Side-chain swaps in an antibody Fv against a Bifidobacterium helix-turn-helix protein

The target was an HTH cro/C1-type domain-containing protein from Bifidobacterium, possibly a single domain of it: MTNKQSMADRWIGATVSRLLKEDGYKYSDMARRMRMPYSTFSAKRHGRSPFSFPEIYAICLITGRDPAEFVPPKSHLRLLPKHPGK

The starting binder was an antibody Fv with these heavy and light variable domains: VH: QVQLVQSGAEVKKPGASVKVSCKASGYIFTLETIHWVRQAPGQGLEWMGYILPILGLTEYNQKFKDRVTMTRDTSTSTVYMELSSLRSEDTAVYYCARFDLFDGGLGYWGQGTLVTVSS VL: DVVMTQSPLSLPVTLGQPASISCRSSQSLLTKRGINKLHWFQQRPGQSPRRLIYKASNRSSGVPDRFSGSGSGTDFTLKISRVEAEDVGVYYCSQDLLNLLTFGGGTKVEIK

A model of the two together, with the target as the first chain:
Amino acid sequence: MTNKQSMADRWIGATVSRLLKEDGYKYSDMARRMRMPYSTFSAKRHGRSPFSFPEIYAICLITGRDPAEFVPPKSHLRLLPKHPGK
Amino acid sequence: QVQLVQSGAEVKKPGASVKVSCKASGYIFTLETIHWVRQAPGQGLEWMGYILPILGLTEYNQKFKDRVTMTRDTSTSTVYMELSSLRSEDTAVYYCARFDLFDGGLGYWGQGTLVTVSS
Amino acid sequence: DVVMTQSPLSLPVTLGQPASISCRSSQSLLTKRGINKLHWFQQRPGQSPRRLIYKASNRSSGVPDRFSGSGSGTDFTLKISRVEAEDVGVYYCSQDLLNLLTFGGGTKVEIK
Repeated sequence: MTNKQSMADRWIGATVSRLLKEDGYKYSDMARRMRMPYSTFSAKRHGRSPFSFPEIYAICLITGRDPAEFVPPKSHLRLLPKHPGK
Repeated sequence: QVQLVQSGAEVKKPGASVKVSCKASGYIFTLETIHWVRQAPGQGLEWMGYILPILGLTEYNQKFKDRVTMTRDTSTSTVYMELSSLRSEDTAVYYCARFDLFDGGLGYWGQGTLVTVSS
Repeated sequence: DVVMTQSPLSLPVTLGQPASISCRSSQSLLTKRGINKLHWFQQRPGQSPRRLIYKASNRSSGVPDRFSGSGSGTDFTLKISRVEAEDVGVYYCSQDLLNLLTFGGGTKVEIK
């Protein structure tokens, strides 16, 4: 992975992690219900790989949460700062 | 327009299985779940579960969890509901219905498939 | 499990008169975003169900304006302002909180 990972992907992954914990879902159970390998789910939850919109919707189907809860705040729609001197 | 076309009526003996198909026309699989709802003669509607076709994700009513399997075939835009270990009380019309992602609720219904379980 | 209770079970109505059907849920159907996860369906004799009202109060496309839905939380009402012959059938409420659906027992509307 490059250092160009979006702040939105990290925020969404953290939000999934937090909301599942609040709702009492084990991460392994969520991955299994989504038919996603656990290592893939873990990468997405930590923001190393993005969730697709259908995957977010599947989480919403299972948890009953509104998709709007996974829309990053405006401050997280930015890329990481560029290297100095470029 | 969106249409859900189901397979034809079936007559089964107790202990057998039935597999009902539901073909969606006018679109390939989307984010909208396909639900199965049955109705015994003279009775109300009973929800059985859903499948999210794009991911193959399923959720079942606990009443049927051990006997129902929902699958999809993306190449034919078709979902299937299989109910095993049939009993006479499983005699019903089985409907597929598509959840309306934008408005909410089951906005589109198939024509229904009568499954009769008799010895 | 969310239990949906409809009343009355049978509703004989004179043509041109109003009809009112009640639906009560064992849990609130109002989400944190202010959405009632309650829908109404009509099943005419010999036909598949059709959605009339979604999210408590919104008419589906093609549904006449004599149908209206109201209520919030646990108590909901479907009204038909002037019953027509084509309105004969069974009406169901349904909830989809957590996308695990349950239906009310149905209300049979018939012309007396």

Numbering runs sequentially along each chain. All structures were modelled and all effects on binding were predicted from them, with nothing measured.

The starting design sat mainly on the target helix bearing Pro54, Tyr57, Ala58, Leu61 and Ile62. Heavy CDR-H2 lay along it through Tyr50, Leu52, Ile54, Leu55 and Leu57, joined by heavy Leu31, Thr33 and Leu101. Heavy Glu59 formed a salt bridge with target Arg33. Light Asn99 hydrogen-bonded to the backbone of target Leu61, and light Arg33 rested against target Asp66.

The first swap was heavy Leu57→Phe, where the leucine had packed on target Met34, Ala58 and Ile62. Carrying it, the Fv was predicted to bind about as well as the starting design, and the swap was dropped. The pose shifted, and the ring lay against target Arg33 and Ile62. Contacts gained and lost elsewhere may have cancelled out.

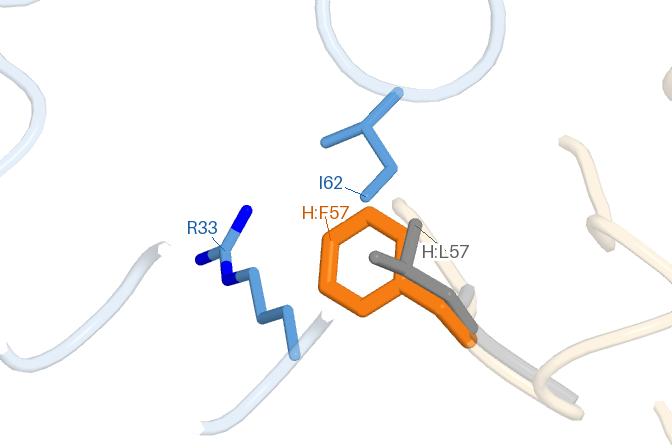
Heavy Leu57→Phe beside target Arg33 and Ile62, with the old binder laid onto the new pose, the old side chain gray, the new one orange and target residues blue. The close-ups each come from a single predicted structure, whose polar contacts are dashed; the discussion ignores those that don't recur across predictions.

Heavy Leu52→Asn changed a CDR-H2 residue that touched target Tyr57, Ala58 and Leu61. In the model, this variant engaged the target far more strongly than the starting design and became the best design so far. Asn52 kept Ala58 and Leu61 while the pose shifted. Heavy Ile54 gained target Tyr57 and Ala58, and the backbone of heavy Leu31 hydrogen-bonded to that tyrosine. A smaller side chain probably let the neighbouring residues settle against the helix.

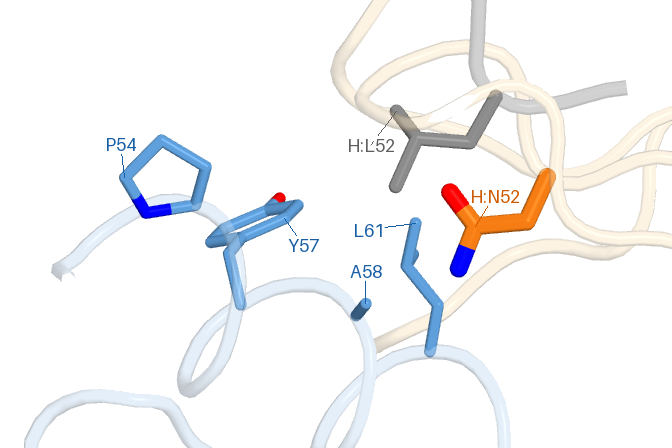
Heavy Leu52→Asn with target Pro54, Tyr57, Ala58 and Leu61.

With Asn52 in place, heavy Leu101→Trp + Phe102→Trp altered CDR-H3. The leucine had touched target Tyr57, Leu61, Gly64 and Pro67, and the phenylalanine Asp66 and Pro67. Against the best design so far, the variant was at a predicted disadvantage. Trp101 lay on target Arg65, Asp66 and Pro67 and hydrogen-bonded to the Arg65 backbone, while Trp102 found no lasting contact. Light Lys37 and Asn99 lost their hydrogen bonds to the target backbone, so the added bulk may have unseated the light chain.

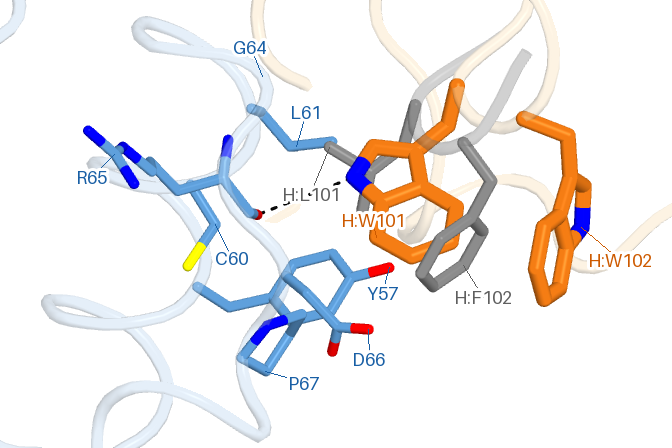
Heavy Leu101→Trp + Phe102→Trp with target Tyr57, Leu61 and Gly64 through Pro67.

Heavy Thr33→Arg + light Lys37→Asp replaced a threonine that grazed target Leu61 and a lysine hydrogen-bonded to the backbone of target Thr63. The model expected binding to fall. The arginine packed on Leu61 and bonded to its backbone, but light Asn99 lost its own bond there and Asp37 held nothing. An aspartate cannot donate a hydrogen bond as lysine does, though either swap could have been responsible.

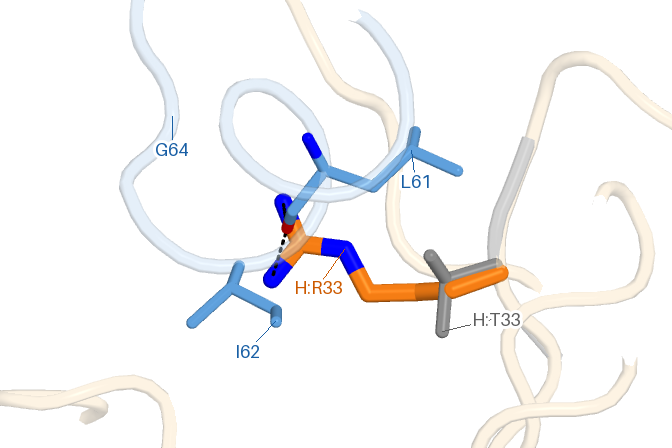
Heavy Thr33→Arg with target Leu61, Ile62 and Gly64.

Light Arg33→Asp reversed a CDR-L1 charge. The arginine had formed a salt bridge with target Glu69 and lain against target Arg65 despite their like charges. Predicted binding after the swap was sharply reduced, and the model could not place the Fv reliably. A likely reason was that a short acidic side chain could neither pair with Glu69 nor lie along Arg65.

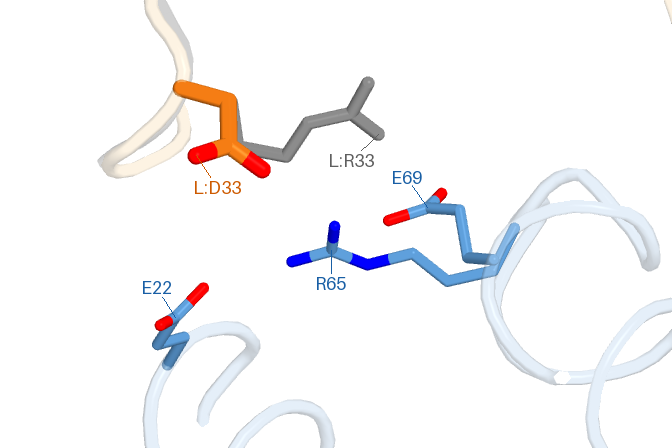
Light Arg33→Asp with target Glu22, Arg65 and Glu69, the variant laid onto the earlier design's pose.

Heavy Leu101→Ile changed only the branching of the residue touching target Tyr57, Leu61, Gly64 and Pro67. The direction of predicted binding was steeply downward. The isoleucine kept Leu61 and Pro67 and added Cys60, but lost Tyr57 and Gly64, and heavy Thr58 lost a hydrogen bond to target Arg35. Branching next to the backbone may have suited this loop position poorly.

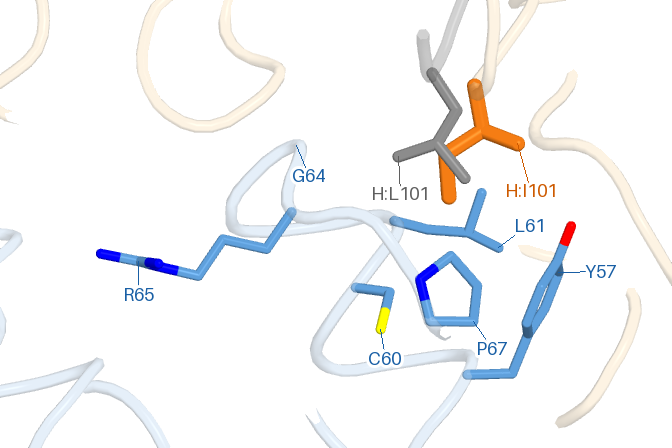
Heavy Leu101→Ile with target Tyr57, Cys60, Leu61, Gly64, Arg65 and Pro67.

Heavy Asn52→Asp put a charge on the residue resting on target Ala58 and Leu61. Carrying it, the Fv was probably a much weaker binder than the best design so far. The aspartate only brushed Ala58, and heavy Leu31 and Ile54 lost the contacts they had gained with Asn52. The shape had hardly changed, so the likely cost was holding a charge against a nonpolar surface.

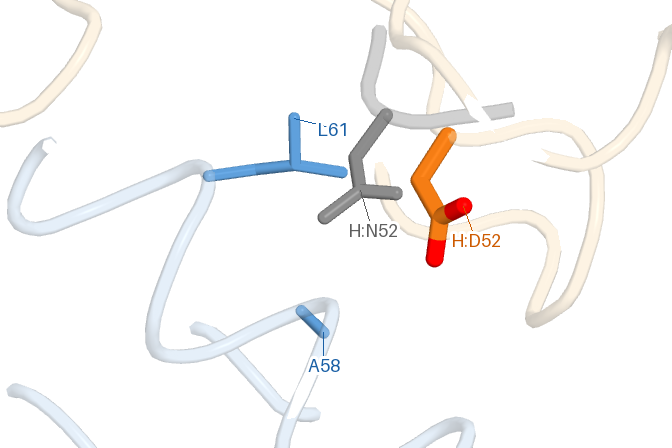
Heavy Asn52→Asp with target Ala58 and Leu61.

Heavy Ile54→Leu rearranged a side chain that covered target Pro54, Tyr57 and Ala58. The modelled variant engaged the target far less strongly than the best design so far. The leucine kept Pro54 and Tyr57, but neither it nor heavy Asn52 reached Ala58. This part of the helix seemed to select for shape as well as hydrophobicity.

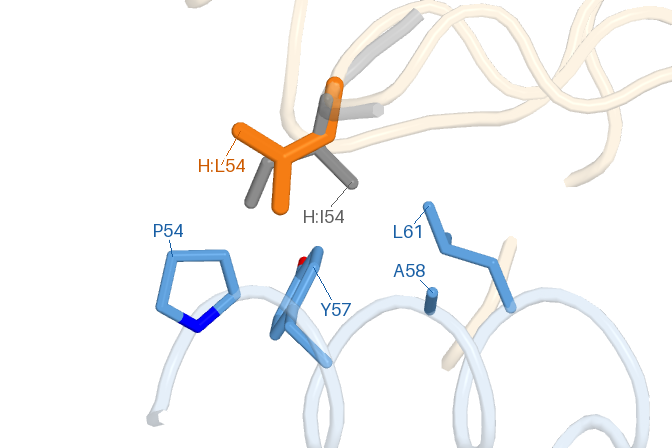
Heavy Ile54→Leu with target Pro54, Tyr57, Ala58 and Leu61.

Heavy Leu101→Asn + Phe102→Ile replaced the CDR-H3 pair spanning target Tyr57, Leu61, Gly64, Asp66 and Pro67. The predicted comparison with the best design so far was roughly a tie, and the pair was not kept. Asn101 only skimmed Leu61 and Gly64, and Ile102 had no steady partner. These thinner contacts did not explain the tie. Asparagine branches at the same carbon as leucine, so shape may have mattered more than polarity at 101.

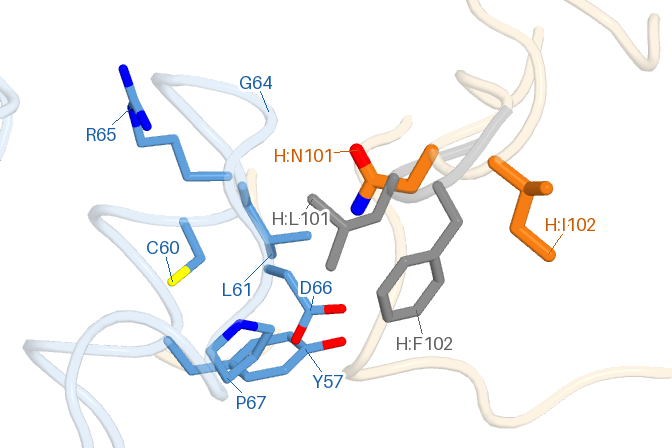
Heavy Leu101→Asn + Phe102→Ile with target Tyr57, Leu61 and Gly64 through Pro67.

Heavy Glu32→Phe exchanged a CDR-H1 acid that only grazed target Leu61. The model expected binding to drop. The phenylalanine touched Leu61 just as lightly, and the contacts offered no explanation.

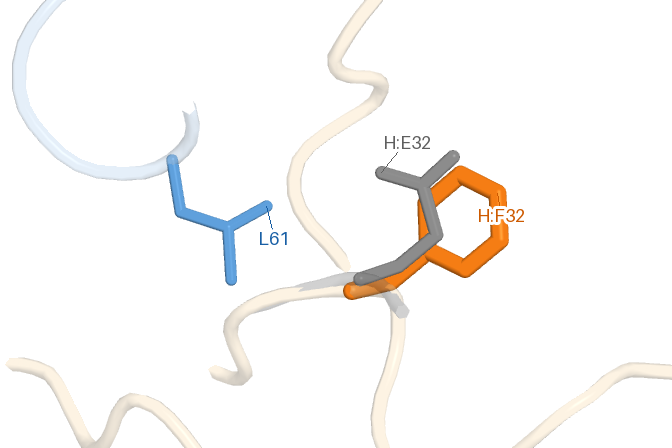
Heavy Glu32→Phe with target Leu61.

Light Asn99→Val changed the CDR-L3 residue that hydrogen-bonded to the backbone of target Leu61 and packed on Ile62. Binding after this swap was, tentatively, much reduced, with no dependable pose in the model. Valine removed the amide and added a branch beside the backbone, and this design alone could not separate those effects.

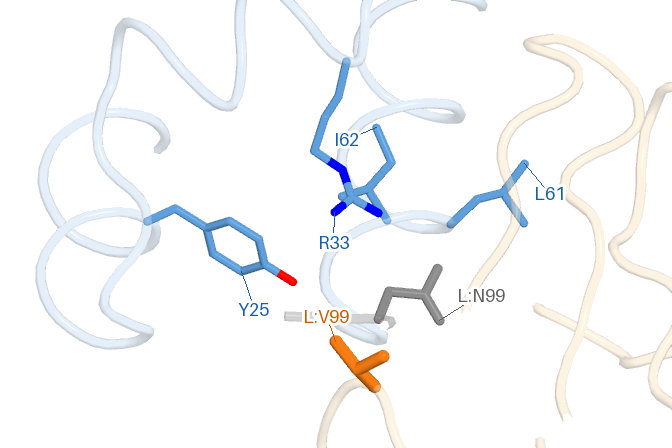
Light Asn99→Val with target Tyr25, Arg33, Leu61 and Ile62.

Heavy Tyr50→Phe + Leu57→Pro changed a tyrosine in light contact with target Arg33 and Ile62, and a leucine now lying on target Met34 and Arg35. Predicted binding moved far downward. The pose shifted, with Phe50 on Ile62 and Pro57 making no lasting contact, and heavy Ile54 came off target Pro54 and Tyr57. Proline restricts the backbone and may have bent CDR-H2, but the missing hydroxyl could also have contributed.

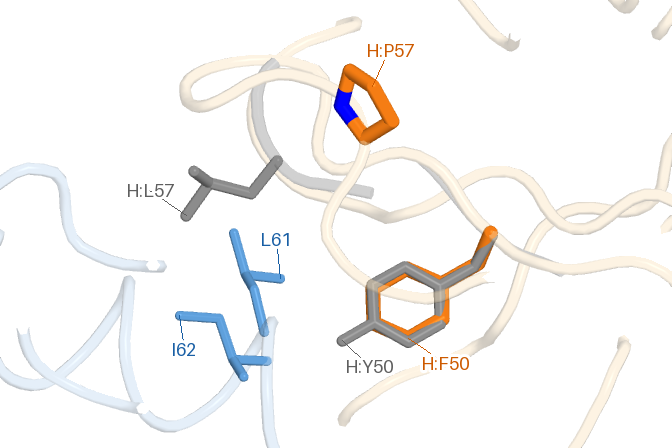
Heavy Tyr50→Phe + Leu57→Pro with target Leu61 and Ile62, the old binder laid onto the new pose.

Light Asn99→Gly removed the side chain that met target Leu61 and Ile62. Carrying it, the Fv was probably no different a binder from the best design so far, which stayed in place. The glycine backbone hydrogen-bonded to target Tyr25, and heavy Tyr50 and Glu59 gained contacts with target Arg33 and Arg35, while some CDR-H2 contacts were lost. The asparagine's hydrogen bond thus appeared replaceable, suggesting that valine's difficulty had been its shape.

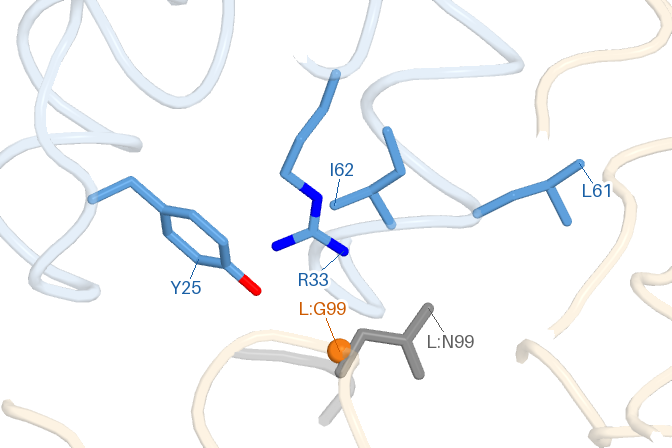
Light Asn99→Gly with target Tyr25, Arg33, Leu61 and Ile62.

Heavy Tyr50→Asp + light Arg33→Ile replaced the tyrosine near target Arg33 and Ile62, along with the arginine that met target Arg65 and Glu69. The variant was predicted to engage the target far less strongly than the best design so far, and it had no trustworthy pose. Both designs lacking light Arg33 had ended this way, consistent with an anchoring role, although the new aspartate may have shared the blame.

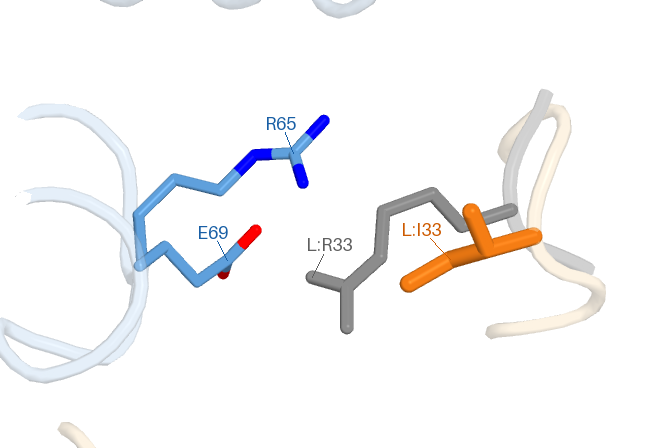
Light Arg33→Ile with target Arg65 and Glu69, the variant laid onto the earlier design's pose.

Heavy Thr33→Ser + Asp103→Ser changed a threonine that grazed target Leu61 and a CDR-H3 aspartate with no steady target contact. The predicted advantage went to the variant, which became the best design so far, carrying both serines along with Asn52. Neither serine added a contact. Heavy Tyr50 gained a hydrogen bond to target Arg33, while heavy Asn52 lost target Ala58. The benefit was perhaps indirect, through loop shape or the removal of a charge, and could not be assigned to either swap.

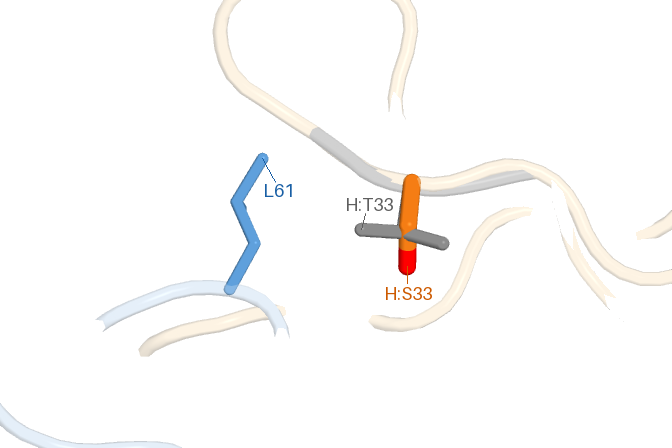
Heavy Thr33→Ser with target Leu61.

Heavy Leu101→Ile was then tried on this background, where the leucine still touched target Tyr57, Leu61, Gly64 and Pro67. The model expected binding to fall. The isoleucine met Cys60, Leu61 and Gly64 but missed Tyr57 and Pro67. Heavy Asn52 regained target Ala58, apparently without making up the difference. The repeat supported the inference that branching near the backbone fitted poorly here.

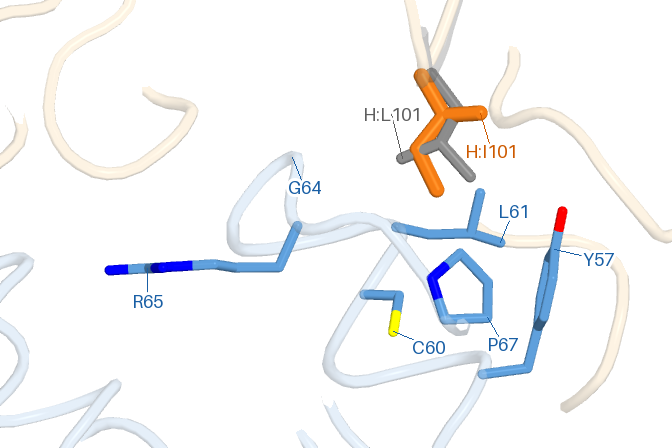
Heavy Leu101→Ile with target Tyr57, Cys60, Leu61, Gly64, Arg65 and Pro67.

Heavy Leu31→Tyr + light Leu100→Asn replaced one leucine that packed on target Tyr57 and bonded to it through the backbone, and another that brushed target Arg33. Modelled binding after these swaps was reduced. Tyr31 kept the same contacts and Asn100 added a hydrogen bond to target Arg33, but heavy Leu101 lost target Tyr57. The larger ring may have crowded that site, though neither swap was tested alone.

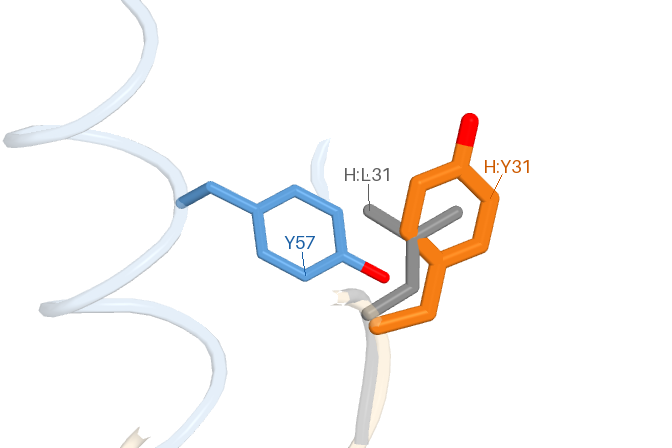
Heavy Leu31→Tyr with target Tyr57.

Heavy Asn52→Val changed a residue that by now packed only on target Leu61. The direction of predicted binding was upward, and the swap was kept. The valine covered both Ala58 and Leu61, heavy Tyr50 packed on target Ile62, and the heavy Gly56 backbone bonded to target Arg35. Heavy Leu101 lost target Tyr57, and light Asn99 lost its bond to Leu61. Valine probably combined the compactness of asparagine with a better match to this nonpolar patch.

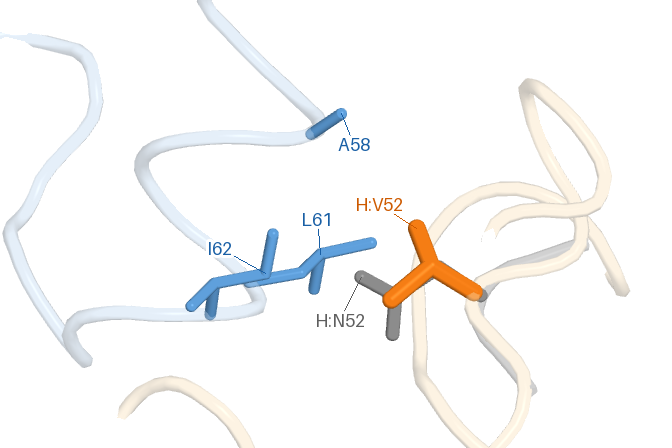
Heavy Asn52→Val with target Ala58, Leu61 and Ile62.

That design was the best overall, differing from the start by heavy Thr33→Ser + Leu52→Val + Asp103→Ser. It was predicted to bind far better than the starting Fv, with a confidently modelled interface.

Its sequence was: VH: QVQLVQSGAEVKKPGASVKVSCKASGYIFTLESIHWVRQAPGQGLEWMGYIVPILGLTEYNQKFKDRVTMTRDTSTSTVYMELSSLRSEDTAVYYCARFDLFSGGLGYWGQGTLVTVSS VL: DVVMTQSPLSLPVTLGQPASISCRSSQSLLTKRGINKLHWFQQRPGQSPRRLIYKASNRSSGVPDRFSGSGSGTDFTLKISRVEAEDVGVYYCSQDLLNLLTFGGGTKVEIK

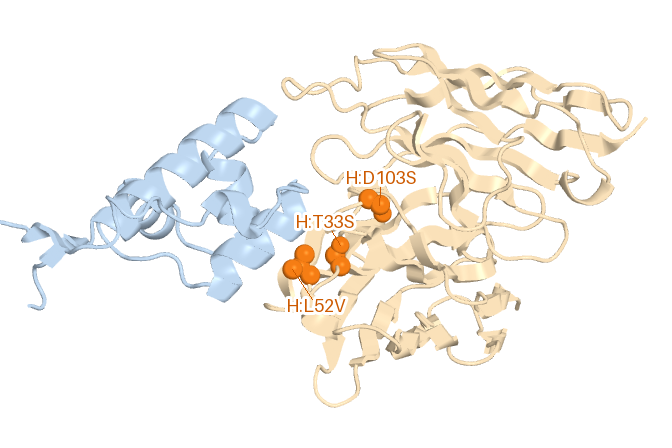
The whole final complex, with the target pale blue, the binder pale orange and the side chains that differ from the start as orange spheres.

On the target helix from Pro54 to Ile62, the predictions favored closely fitted, mostly nonpolar side chains. Heavy 52 did best with a compact, uncharged residue over target Ala58 and Leu61, valine first and asparagine next. Heavy Ile54 covered target Pro54, Tyr57 and Ala58, flanked by heavy Leu31 and Leu55. Heavy Leu101 and Phe102 extended the contact to target Gly64, Asp66 and Pro67, although an asparagine and isoleucine pair did about as well. Serines at heavy 33 and 103 were favored together.

At the charged edges, the predictions favored keeping light Arg33 against target Glu69 and Arg65. In the final model, heavy Tyr50 hydrogen-bonded to target Arg33, heavy Gly56 and Thr58 bonded to target Arg35, and heavy Glu59 paired with target Arg32, though these roles were not tested singly. Light 99 accepted asparagine or glycine, and heavy 57 leucine or phenylalanine.

The predictions argued against an acid at heavy 52 or light 33, leucine at heavy 54, isoleucine at heavy 101, valine at light 99 and phenylalanine at heavy 32. Paired swaps also cast doubt on proline at heavy 57 and tryptophans in CDR-H3. Neither extra bulk nor a new hydrogen bond reliably improved predicted binding, and even a change of branching could cost a great deal.